# Mutations in a minibinder against Clostridiaceae thioredoxin

Target, thioredoxin from Clostridiaceae: MLEVNGLNFDKEVLGEGKLVVADFWASWCNPCKMLMSILSEVSEEMGEKVKFVKINVEDNPQLAQKFNVKNLPTLMVFNEGELKDMMVGFKPKPQVKSFVQKNL

Starting binder, 76 residues: NPFSEEQLDRVRRALRVYYQFQVGVTVGDEEFERIYELFVRTVSPEDFARLAFADDNDFQPLFERLFREFMEALEQ

The site spans target residues S27 to P31, V57 to Q65, and the V69 to L72 loop. On the binder's first helix, R13, A14, V17 and Y18 gather around target W28, and R13 forms a salt bridge with target E58. Binder F21 lies against target V57 and the V69 to L72 loop, hydrogen bonding to K70 through its backbone.

All structures and outcomes here are computed predictions, not experimental results. Each candidate is compared with the working design, the best so far, whose residues the mutations refer to.

## G24D+D56Y

G24D+D56Y is predicted to reduce affinity. Binder G24 only grazes target Q65, whereas D24 hydrogen bonds to it through the backbone and pairs with K70. Binder D56 rests on target N30, while Y56 adds packing on W28 and K33 and hydrogen bonds to the S27 and C29 backbone. Binder Y18 loses its hydrogen bond to target L72, but the contacts do not clearly explain the decline.

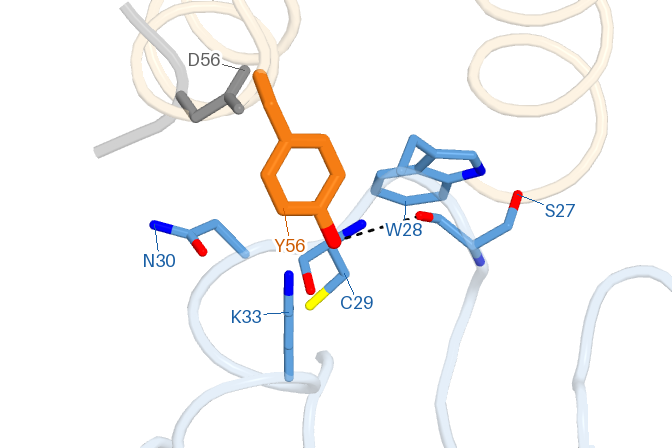
D56Y near target S27, W28, C29, N30 and K33, with the old side chain gray, the new one orange and target residues blue. Dashes in these pictures mark polar contacts in a single prediction; a bond that most other predictions lack is treated as absent in the text.

## V17F

The V17F candidate is predicted to bind far less tightly than the working design. Binder V17 fits against target W28 and V57, and with phenylalanine the complex has no reliable placement. The ring is probably too bulky for this space.

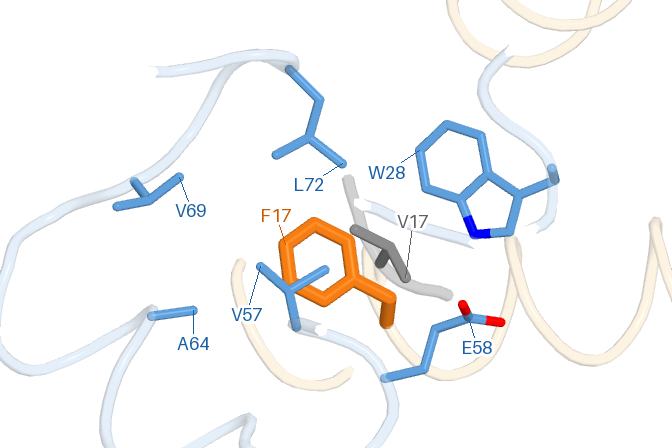
V17F near target W28, V57 and E58.

## F21Y

Modeled here is F21Y, which appears to impair binding severely. The binder's F21 ring packs along target V69 to L72, but the tyrosine version finds no dependable position. Its hydroxyl may be crowded or buried without a partner.

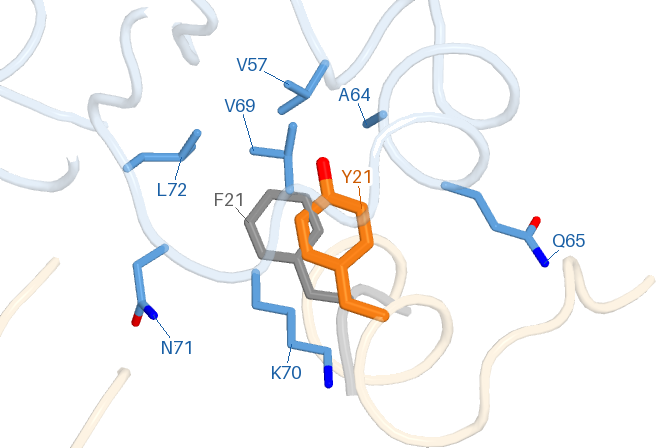
F21Y near target V57 and V69 to L72.

## A14G+F21Q

A14G+F21Q is a strongly affinity-reducing change in the prediction, and the binding geometry becomes uncertain. Glycine removes the methyl group that touches target W28 and tends to loosen helices, while glutamine replaces the ring on the target loop with a polar chain. Either could be responsible.

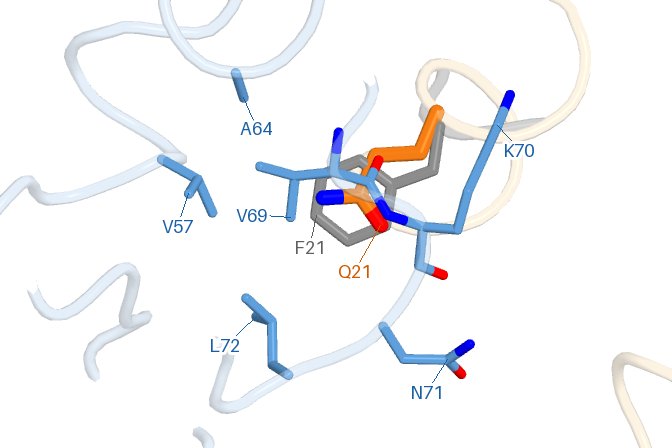
F21Q laid onto the earlier design's pose, near target V57 and V69 to L72.

## F21W

The F21W candidate is expected to bind less tightly than the working design. W21 still packs on target V69 to L72 and hydrogen bonds to the V69 backbone, but gives up the V57 contact and the backbone bond to K70. The larger ring seems to sit less well.

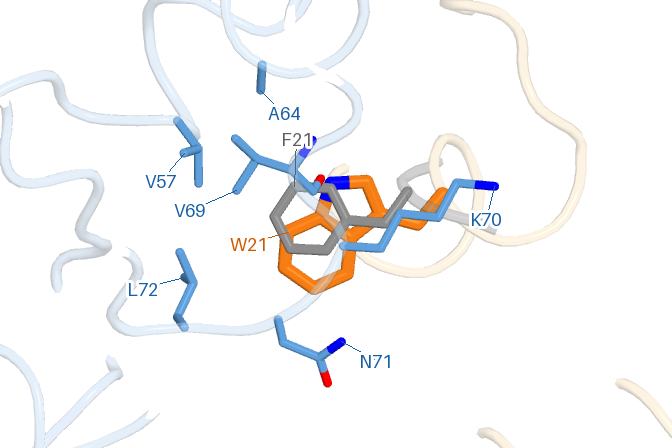
F21W near target V57 and V69 to L72.

## A14L

With A14L, modeled binding deteriorates sharply. Binder A14 sits against target W28, and leucine there yields no trustworthy complex. The helix likely passes too close to the tryptophan to admit a longer side chain.

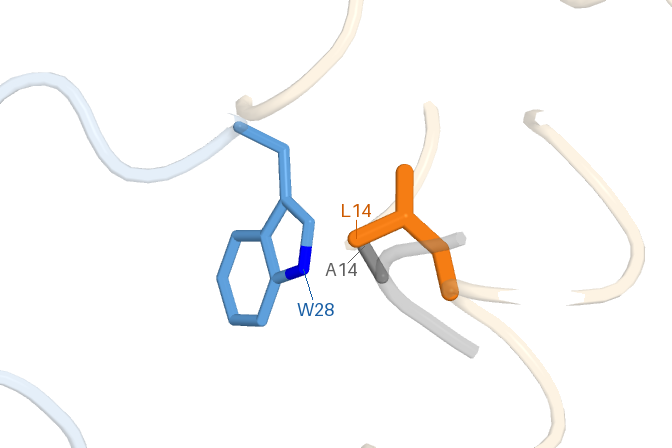
A14L beside target W28.

## F21H+D56T

F21H+D56T is computed to lower affinity greatly, leaving the binder's position unresolved. Histidine offers the target's V69 to L72 loop a smaller, more polar ring, and threonine changes the residue facing N30. Their effects cannot be separated.

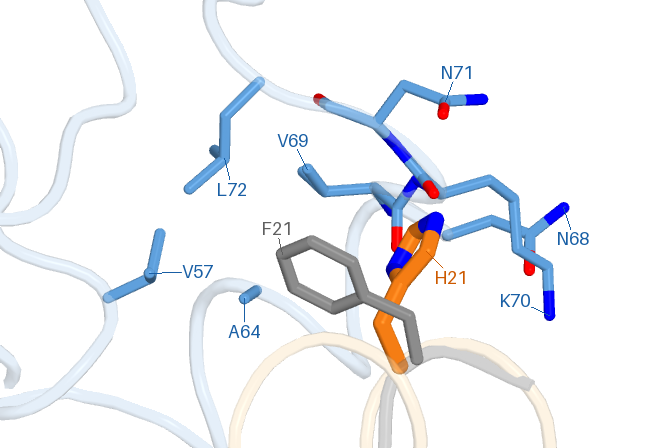
F21H laid onto the earlier design's pose, near target V57 and N68 to L72.

## R10W+D56Q

The R10W+D56Q candidate is predicted to bind much less tightly. W10 packs on target W28, which R10 only brushes, and Q56 keeps the contact with N30. Binder Y18 leaves target N71 and L72, though it is unclear whether that accounts for so large a drop.

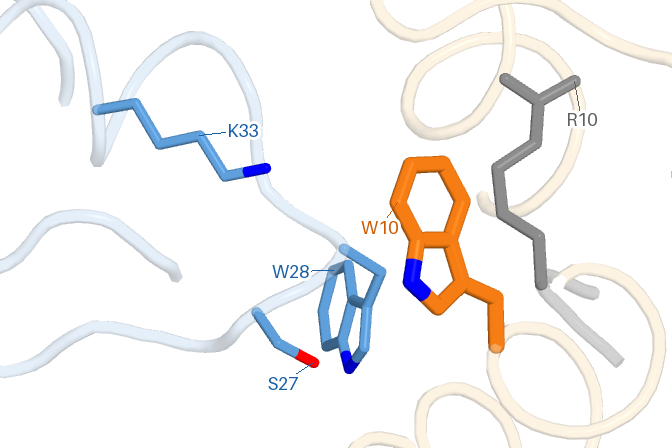
R10W near target S27, W28 and K33.

## A14F+Q60V

In the model, A14F+Q60V badly impairs binding, and no convincing arrangement emerges. Phenylalanine may collide with target W28. Binder Q60 packs on target P31 and hydrogen bonds to the L72 backbone, a bond that valine's side chain cannot make.

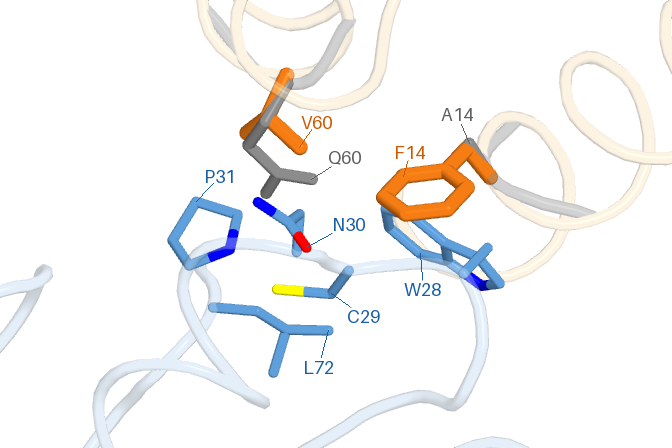
Q60V and A14F laid onto the earlier design's pose, near target W28 to P31 and L72.

## A14D+Q22D

A14D+Q22D is predicted to be strongly affinity-reducing, with no settled binding mode. D14 would press a charge against the ring of target W28, a plausible cost. Binder Q22 hardly reaches target K70, and any attraction from D22 does not rescue the pair.

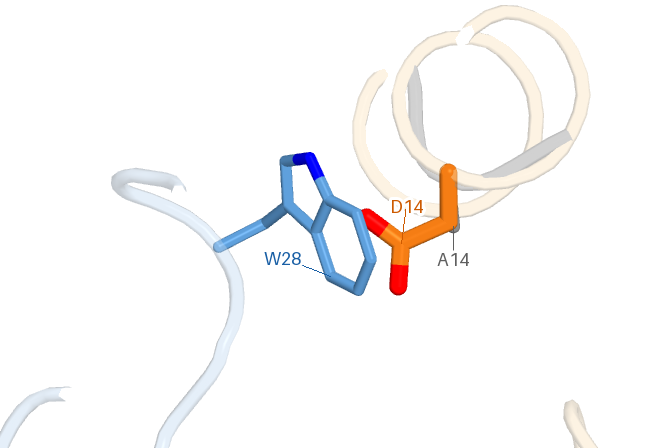
A14D laid onto the earlier design's pose, beside target W28.

## T26I

The T26I candidate is predicted to bind more tightly and becomes the working design. Binder T26 touches target P61, while I26 reaches Q62 as well. Trading a hydroxyl for more hydrocarbon probably covers this helix surface better.

Elsewhere, binder R10 and Q60 gain packing on target W28 as R13 loses it, and V17 meets E58. Binder Y18 loses target N71 and its hydrogen bond to L72, so these appear dispensable.

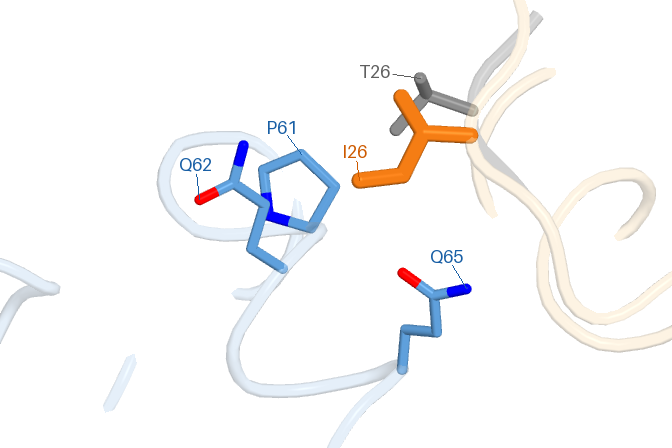
T26I near target P61, Q62 and Q65.

## Q20L+F53R

Q20L+F53R appears to enhance binding in the model, and both mutations join T26I in the working design. Binder Q20 only skims target P61, whereas L20 packs on P61 and Q65, extending the nonpolar cover beside I26. Position 53 has no lasting target contact with either residue. Leucine is thus the likelier contributor, although neither mutation is tested alone.

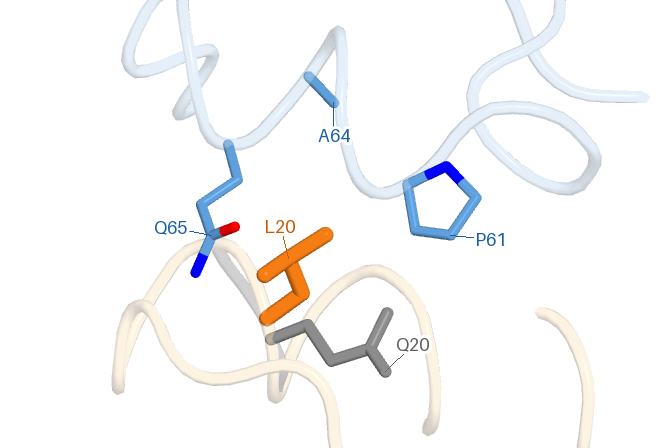
Q20L near target P61, A64 and Q65.

## L20E+Q60H

L20E+Q60H is expected to reduce affinity sharply, and the docking becomes unreliable. Glutamate puts a charge where binder L20 covers target P61 and Q65. Histidine puts a rigid ring where binder Q60 now lies on target W28 and C29. Either may disrupt packing.

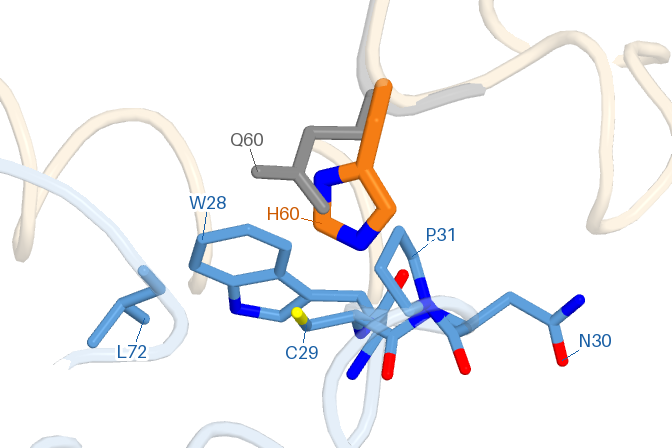
Q60H laid onto the earlier design's pose, near target W28 to P31 and L72.

## F21H+D56E

The F21H+D56E candidate is predicted to bind far less tightly, with no well-defined orientation. Binder D56 now has little contact with target N30, while F21 still packs on V69 to L72. Histidine, shared with F21H+D56T, is the stronger suspect but is not isolated.

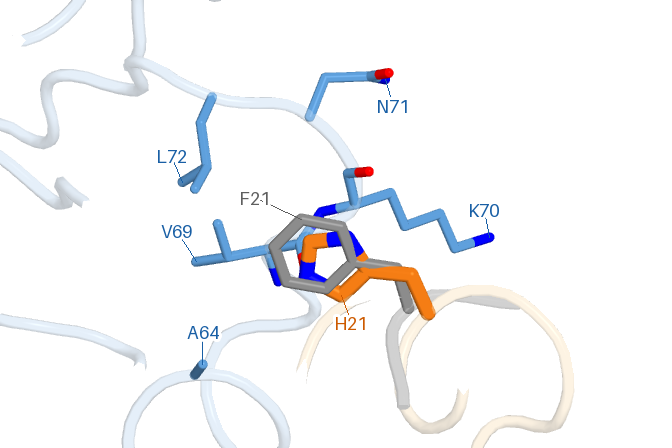
F21H near target A64 and V69 to L72.

## D55S

D55S appears to leave modeled binding about the same and is not carried forward. Neither aspartate nor serine in this binder loop holds a contact with the target, which may be why the charge matters little.

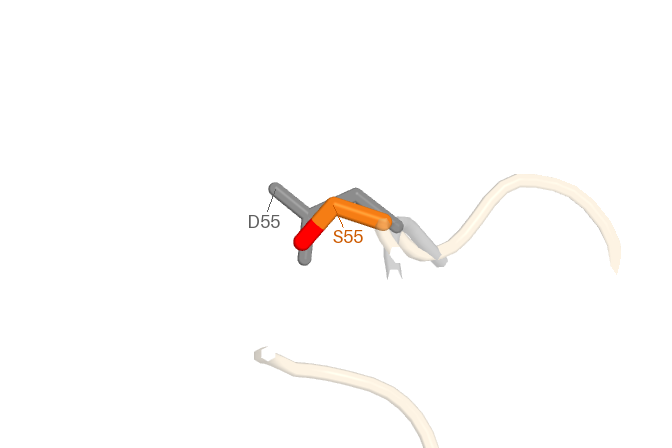
D55S, with no target residue close enough to be drawn.

## F21W

On the updated working design, F21W is predicted to cut affinity greatly. W21 again replaces the backbone bond to target K70 with a hydrogen bond to the V69 backbone, and here it reaches W28 and leaves N71. Binder L20 comes off target Q65, suggesting that the larger ring disturbs neighboring packing.

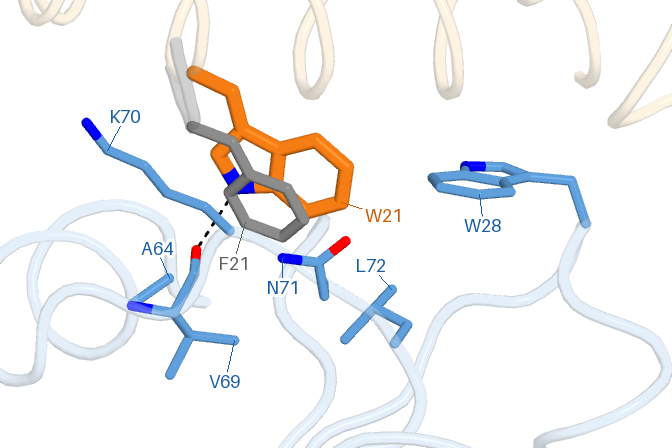
F21W near target W28, A64 and V69 to L72.

## R50A

The R50A candidate is expected to bind about as tightly as the working design, which stays unchanged. This position on the binder's third helix makes no persistent target contact as arginine or alanine.

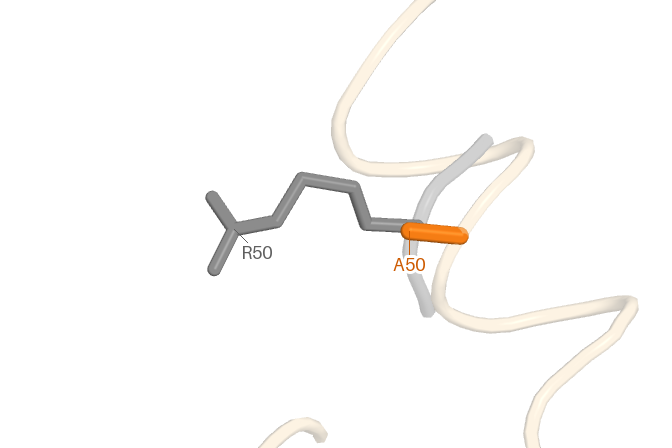
R50A, with no target residue close enough to be drawn.

## A14L

Modeled on the updated working design, A14L severely impairs binding. The alanine contact with target W28 again gives way to an uncertain complex, consistent with too little room for leucine.

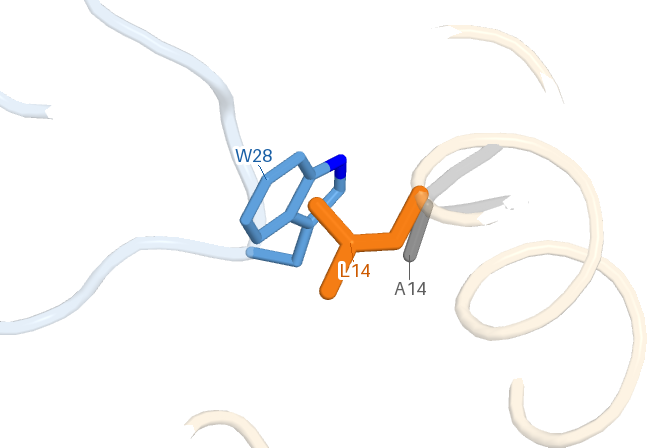
A14L laid onto the earlier design's pose, beside target W28.

## F21A+Q60H

F21A+Q60H is computed to be strongly affinity-reducing, with no credible placement. Alanine removes the ring that covers target V69 to L72, and histidine alters the residue against W28 and C29. Their shares of the loss are unknown.

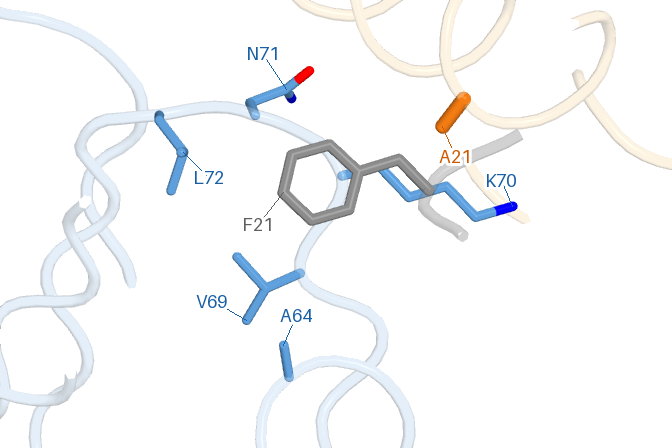
F21A near target A64 and V69 to L72.

## Final design and what the target wants

The best design carries Q20L+T26I+F53R: NPFSEEQLDRVRRALRVYYLFQVGVIVGDEEFERIYELFVRTVSPEDFARLARADDNDFQPLFERLFREFMEALEQ

It is predicted to bind far better than the starting binder, with a confidently modeled interface.

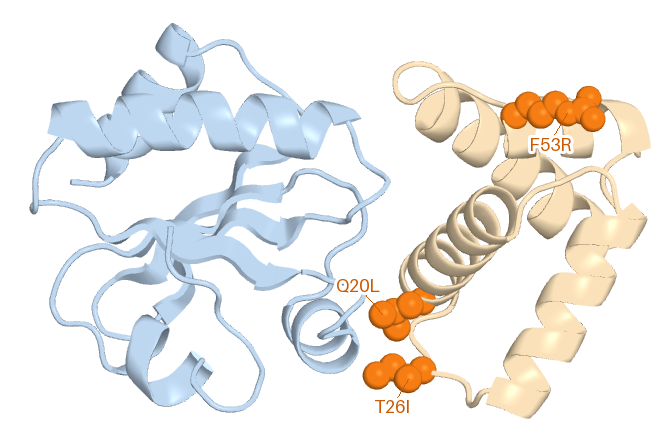
The final complex, with the target pale blue, the binder pale orange and side chains that differ from the start as orange spheres.

The predictions favor a close fit around target W28, which binder R10, A14, V17, Y18, F59 and Q60 surround. Alanine suits position 14 and valine position 17, where the larger residues tested alone fare much worse. Every candidate replacing Q60 also does poorly, though always with a second mutation.

Along target V69 to L72, the predictions favor phenylalanine at binder position 21, ahead of tyrosine and tryptophan, and no pair with a smaller or polar replacement helps. On the target's P61 to Q65 helix they favor aliphatic side chains: isoleucine at binder position 26 and probably leucine at 20.

Polar contacts complete the modeled interface, with binder R13 engaging target S27 and E58, N57 bonding to N30, and the G24 backbone bonding to Q65. Binder positions 50 and 55 tolerate the changes tried. Overall, the predictions favor extending nonpolar packing near target P61 while avoiding extra bulk at binder positions 14, 17 and 21.